# Mutations in an antibody Fv designed against a DUF3253 domain

The target was a bacterial DUF3253 domain-containing protein.

Target sequence: MSKASDAAPDVNIQEREIETRMLELLGQRSPGSSICPSDVARSLASEERAWRALMEPVRSTAESLARRGVVRVTQGTSDVDLSQPVKGPVRIRRGADWPE

Starting Fv, numbered sequentially along each chain: VH: DVQLQESGPSLVKPSQTLSLTCSVTGDSRNIFGWSWIRKFPGNRLEYMGYVDFFGETYYNPSLKSRISITRDTSKNQYYLDLNSVTTEDTATYYCANLLLEYWGQGTLVTVSA VL: DIVLTQSPATLSVTPGNSVSLSCRASQSIGAFLHWYQQKSHESPRLLIKYEDTLESGIPSRFSGSGSGTDFTLSINSVETEDFGMYFCQQSSVSTGTFGGGTKLEIK

Here is the predicted structure of the unmutated complex.
Amino acid sequence: MSKASDAAPDVNIQEREIETRMLELLGQRSPGSSICPSDVARSLASEERAWRALMEPVRSTAESLARRGVVRVTQGTSDVDLSQPVKGPVRIRRGADWPE
Amino acid sequence: DVQLQESGPSLVKPSQTLSLTCSVTGDSRNIFGWSWIRKFPGNRLEYMGYVDFFGETYYNPSLKSRISITRDTSKNQYYLDLNSVTTEDTATYYCANLLLEYWGQGTLVTVSA
Amino acid sequence: DIVLTQSPATLSVTPGNSVSLSCRASQSIGAFLHWYQQKSHESPRLLIKYEDTLESGIPSRFSGSGSGTDFTLSINSVETEDFGMYFCQQSSVSTGTFGGGTKLEIK
Repeated sequence: MSKASDAAPDVNIQEREIETRMLELLGQRSPGSSICPSDVARSLASEERAWRALMEPVRSTAESLARRGVVRVTQGTSDVDLSQPVKGPVRIRRGADWPE
Repeated sequence: DVQLQESGPSLVKPSQTLSLTCSVTGDSRNIFGWSWIRKFPGNRLEYMGYVDFFGETYYNPSLKSRISITRDTSKNQYYLDLNSVTTEDTATYYCANLLLEYWGQGTLVTVSA
Repeated sequence: DIVLTQSPATLSVTPGNSVSLSCRASQSIGAFLHWYQQKSHESPRLLIKYEDTLESGIPSRFSGSGSGTDFTLSINSVETEDFGMYFCQQSSVSTGTFGGGTKLEIK
């Protein structure tokens, strides 16, 4: 419902770039498939030091989209909450509110 | 293999609203955000704003009282409205994806009495 | 607001020689700096993304480097098709900003 620039929070275009790339990669896969956070980071930067530095922002973006239902973050068949410490690799999947 | 094409008037009078359409063809299933950029005479580029995958917009503060970016996803079309134009709005207008990887060919809009 | 200052404004070069184009940001933007080429009557073309990552299809004679505020586009052994405008663009904050451009022209 907010339409004015005064109603919009500060926007970090870096976060929008990460979100956009994540959605693109996941949308390129079949609906039941998943990607890992490093797939997103590597799609934004090819040099290892650079894409490793993006891993934390990518995980933060996945958490944000999961809160909105757009994606799910999983280990195996279980959803996990990245706002808490999580051991081991995670997968990013389409959520119930995935844009169709 | 996605193609972007700007369309709209090439001449607009001062105080009118400049309205442009970006039509997207080809495989755009995996593009989730769209931007408008303009190039002034003298080769200065200005990022105008974008609409993201949620339909939320962000506008360059220098334009925020005059600019509107909207979309019709069923037509795969994205729209720019710029109100109350002056001759200083004469520019070539481009649409692009949010990541600025795919660009339309540009359309020159002249604002003149 | 972030200002990107490109220098020089014009750079004249004989084909075969190498050049470096500078882009300086008024504040740190990390690696969120991209380089575009625009030839007459053409749309901008992405060359380098995220400071140093070459876009697919761009010749390897182009390379990028930087340090968060000072960025360089290098062209090794300039070819005649390389003449035109070069712009840097940041995507770290706000709507993103373009630099004022460097014109690369034949000497």

All structures and mutation effects described here were inferred from computational predictions, not measured.

## CDR-L1 and the heavy-chain loops

VL F32Y made the modelled interface deteriorate sharply. The phenylalanine had rested against target Q14, whereas the tyrosine mutant could not be placed reliably on the target. The added hydroxyl may have been hard to accommodate, but no contacts were available to confirm this.

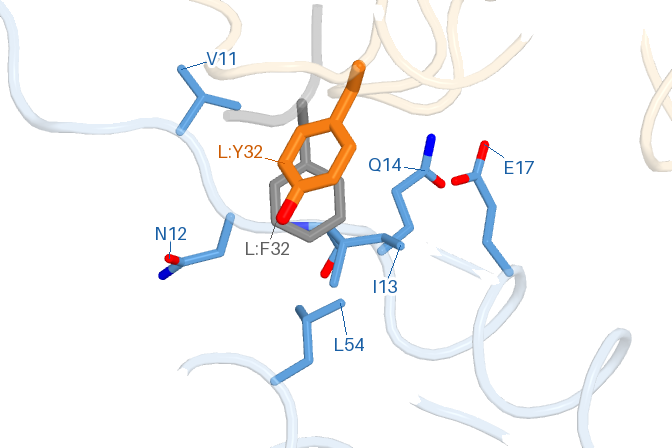
VL F32Y near target I13, Q14, E17 and L54, with the old side chain in gray, the new one in orange and target residues in blue. These views use one predicted model apiece and draw its polar contacts as dashes; a bond that most other predictions lack is treated as absent in the text.

VH F32W left the ranking essentially unchanged. The larger CDR-H1 ring kept the contacts with target L23, E24 and W98 and also reached T20. Elsewhere, VH N30 lost its packing against target Q28 and VH E56 its salt bridge to target R16, possibly offsetting the gain.

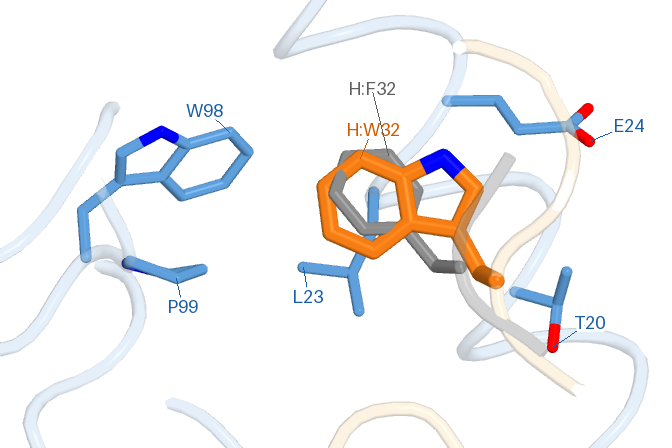
VH F32W with target T20, L23, E24 and W98.

VH N30D/Y58H/L98E with VL F32R ranked far lower and gave no dependable model of the complex. Originally, VH N30 had hydrogen-bonded to the target Q28 backbone, VH Y58 had lain against target V11, and VH L98 had grazed target R16 and T20. Charges replacing VH L98 and VL F32 may have been costly, though no mutation could be singled out.

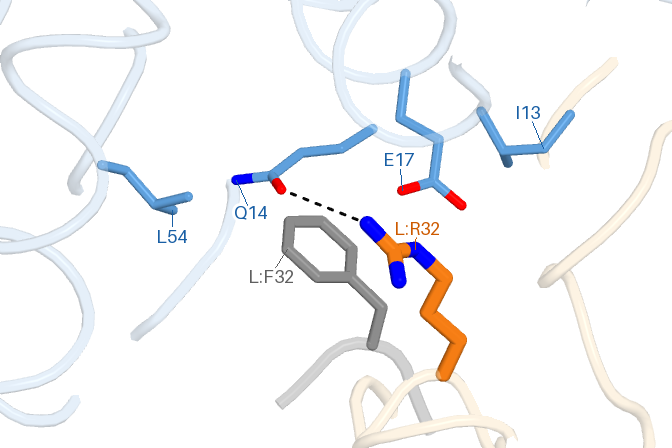
VL F32R with target I13, Q14, E17 and L54.

VH F32M/Y50F/D52E with VL S92D was expected to reduce affinity greatly, and its binding mode was likewise unresolved. The mutations altered the VH F32 ring beside target L23, the VH Y50 ring against target I13 and R16, the VH D52 salt bridge to R16, and a serine skirting target N12 to Q14. Their individual effects could not be separated.

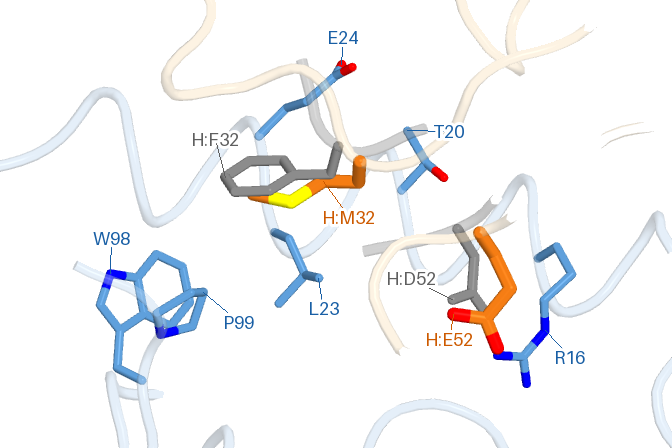
VH F32M/D52E with target R16, L23, E24 and W98.

## CDR-H1 and the light-chain loops

With VH I31Y and VL D52S, the modelled interface improved, and this mutant became the parent sequence. VH Y31, like the isoleucine, only brushed target E24. In CDR-L2, an aspartate close to target E47 gave way to a serine that hydrogen-bonded to it, and VL T53 settled against target A45. Relief of repulsion was a plausible but unisolated cause. The gain came although VH D52 and E56 lost their salt bridges to target R16 and VL Y50 its packing against target E17.

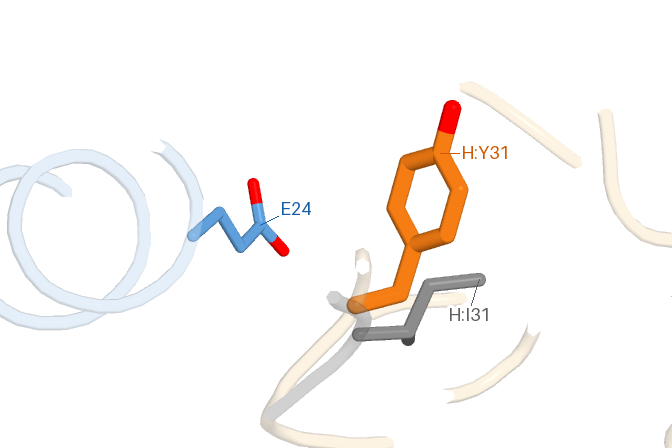
VH I31Y beside target E24.

VL V93I was expected neither to help nor to hurt. The CDR-L3 valine had made glancing contact with target N12 and I13, and the isoleucine only with I13, so the extra carbon apparently found little to fill. A new contact between VH L98 and target I13 brought no net benefit.

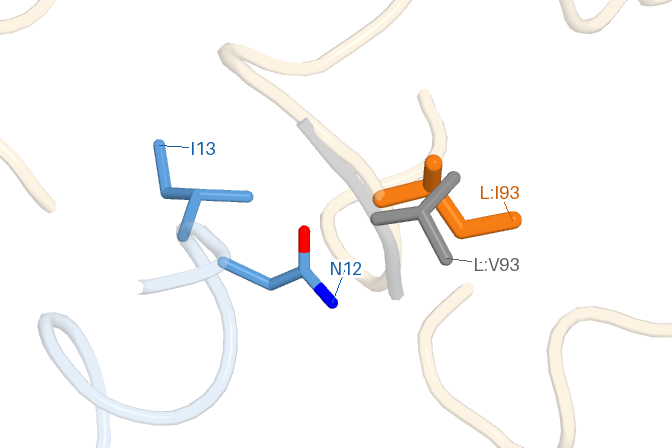
VL V93I near target N12 and I13.

VL S94G also ranked level with the parent sequence. Serine and glycine made the same main-chain hydrogen bond to target I13, an interaction that needs no side chain. VH L98 again gained contact with I13.

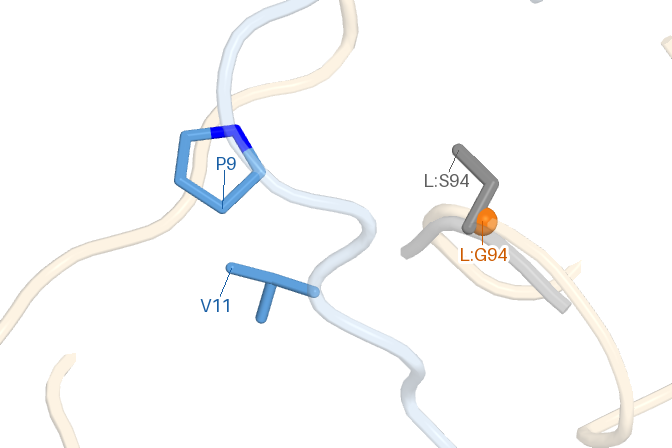
VL S94G near target P9 and V11.

## CDR-H2 and the light-chain flank

VH D52T was expected to enhance affinity and was carried forward. Without its salt bridge, the CDR-H2 aspartate had been left near the like charge of target E19. The neutral threonine lightly touched target R16 and probably relieved that repulsion. VH E56 recovered its salt bridge to R16, while VH F54 and L98 gained contact with target L23 and I13, respectively.

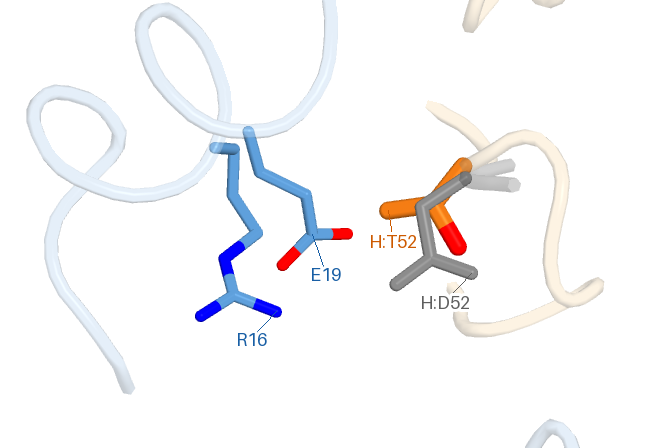
VH D52T with target R16 and E19.

VL T53V ranked lower. The similarly shaped valine still lay against target A45, but could not make the threonine's hydrogen bonds to the side chain and backbone of target S46. The hydroxyl therefore appeared to matter, and closer contact between VH T52 and target R16 did not compensate.

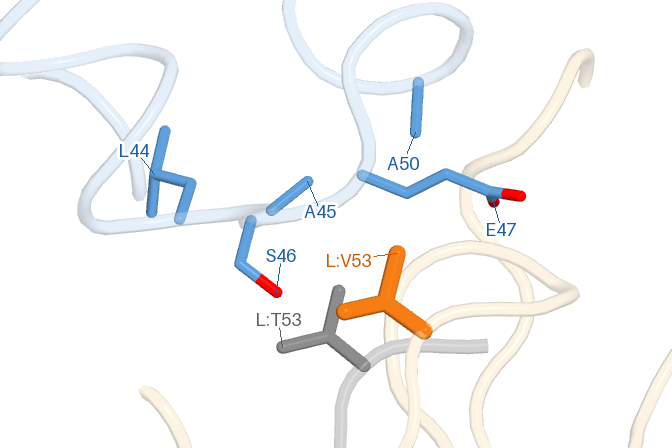
VL T53V with target A45, S46 and E47.

VL A31V improved the modelled interface and entered the parent sequence. The CDR-L1 alanine had made no consistent contact, whereas valine reached A53 and L54 on a target helix. Covering this nonpolar patch probably outweighed the lost contact between VH L98 and target I13.

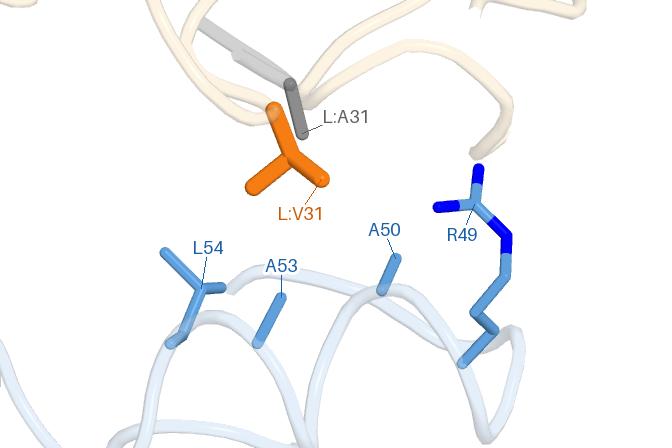
VL A31V with target A50, A53 and L54.

## CDR-H2, CDR-H3 and CDR-L2

VH E56D had no appreciable effect on the ranking. The shorter acid kept the salt bridges to target R16 and R68, suggesting that charge mattered more than reach, although VH F54 lost contact with target L65. The parent sequence retained glutamate.

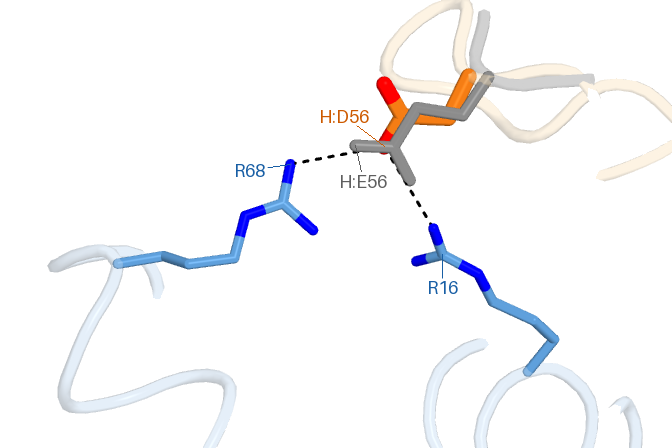
VH E56D with target R16 and R68.

Under VH L98E, the modelled interface deteriorated severely. The CDR-H3 leucine had nestled against target R16 and E17. Glutamate stayed against R16 and hydrogen-bonded to target T20, but VH Y47 and Y50 both lost target I13, and VH F54 lost target E19. An acid in this enclosed site near target E17 probably cost more than the hydrogen bond returned.

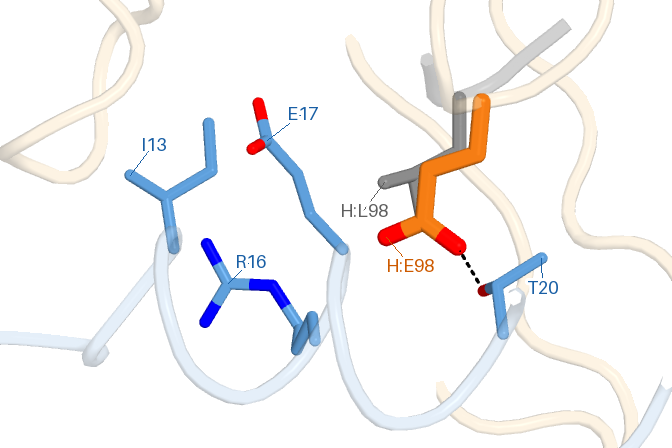
VH L98E with target I13, R16, E17 and T20.

VL E51V ranked about the same as the parent sequence. It removed a CDR-L2 salt bridge to target R49, and the valine found no lasting partner, although VH L98 regained target I13. The ion pair thus seemed to contribute little.

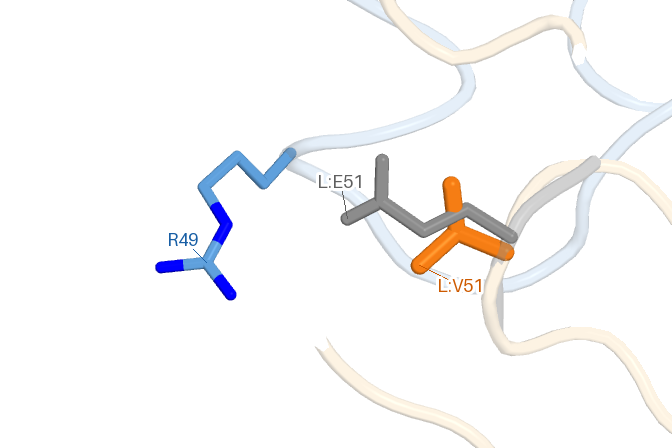
VL E51V near target R49.

VH F53L/E56D with VL G30N/L33F was expected to help, and all four mutations were retained. VH L53 lay against target P99, as the phenylalanine had. VH D56 kept the salt bridge to target R68 but lost that to R16 and approached target E19. VL N30 brushed target R49 and A53, which glycine had not, while VL position 33 stayed out of contact.

The surrounding contacts also shifted: VH Y58 moved from target V11 to D10, VL S91 met target I13, and VL V93 met target P9. VH F32 and F54 lost target E24 and L65, respectively. VH E56D alone had been neutral, and these contacts did not reveal which mutation or combination produced the gain.

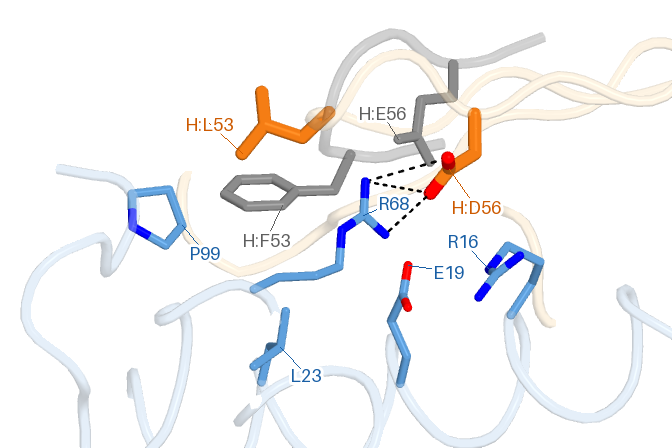
VH F53L/E56D with target R16, E19, R68 and P99.

VH D56K with VL Y50T was expected to hurt. The lysine lay against target R16, bringing positive charges together, and the salt bridge to target R68 disappeared. VL T50 contacted target L44 and A45 and hydrogen-bonded to the L44 backbone, but lacked the tyrosine's hydrogen bond to target E17 and its contact with L54. CDR-H1 gained packing against target E24 and Q28, while contacts with target I13 and Q14 were lost elsewhere. Either mutation could have been responsible.

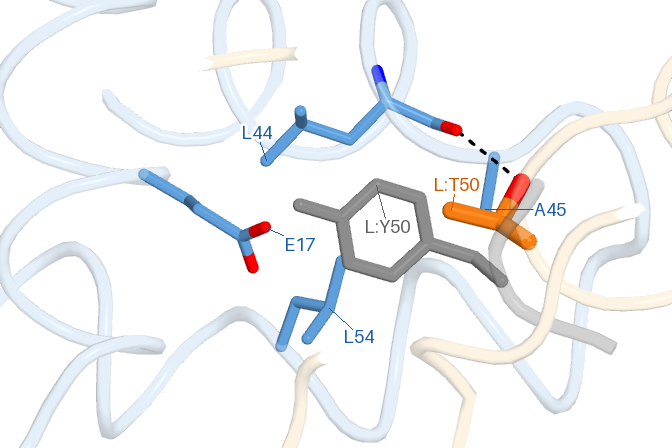
VL Y50T with target E17, L44, A45 and L54.

VH L98I left the modelled interface no better and no worse, and was not retained. Isoleucine sat against target R16 and E17 just as leucine had. Together with the glutamate mutant, this suggested that the site depended more on nonpolar character than on exact branching.

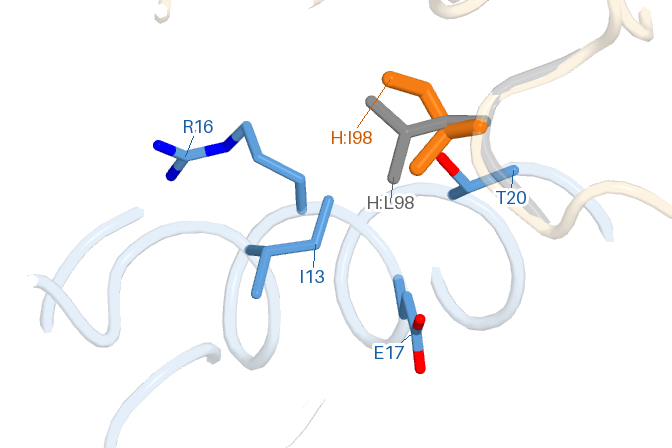
VH L98I with target I13, R16, E17 and T20.

## The resulting interface

The best design carried VH I31Y/D52T/F53L/E56D and VL G30N/A31V/L33F/D52S. It ranked far higher than the starting Fv, and its interface was predicted with confidence.

Final sequence: VH: DVQLQESGPSLVKPSQTLSLTCSVTGDSRNYFGWSWIRKFPGNRLEYMGYVTLFGDTYYNPSLKSRISITRDTSKNQYYLDLNSVTTEDTATYYCANLLLEYWGQGTLVTVSA VL: DIVLTQSPATLSVTPGNSVSLSCRASQSINVFFHWYQQKSHESPRLLIKYESTLESGIPSRFSGSGSGTDFTLSINSVETEDFGMYFCQQSSVSTGTFGGGTKLEIK

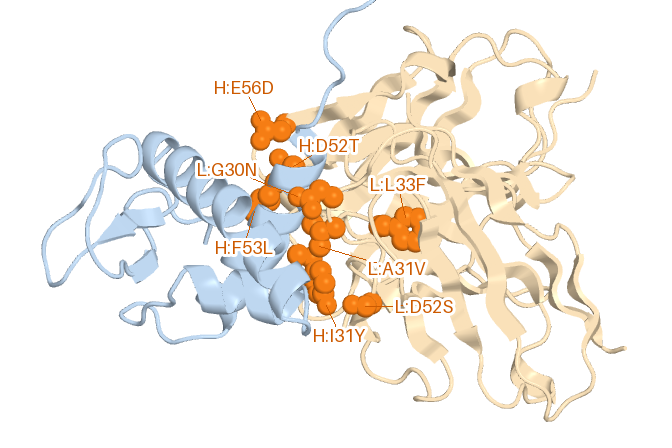
The final complex, with the target in pale blue, the Fv in pale orange and side chains that differ from the start as orange spheres.

The predictions favored nonpolar and aromatic side chains along the target helix running from I13 to E24. VH Y47 and Y50 covered target I13, VH F32 and F54 covered target L23 and P99, and VH L98 and L99 lay along the helix face. Leucine or isoleucine suited VH 98. In CDR-L1, the predictions favored valine at VL 31, against target A53 and L54, and phenylalanine at VL 32.

Polar contacts completed the modelled interface. VL Y50 and S91 hydrogen-bonded to target E17, CDR-L3 engaged the backbone around target D10 to Q14, and VH E101 paired with target R21. The predictions favored a hydroxyl at VL 53 for target S46 and accepted either acid at VH 56 for target R68. They also favored small neutral, polar residues over aspartate at VH 52, near target E19, and, less certainly, at VL 52, near target E47. The clearest changes to avoid, by these predictions, were an acid at VH 98, tyrosine at VL 32 and loss of the VL T53 hydroxyl.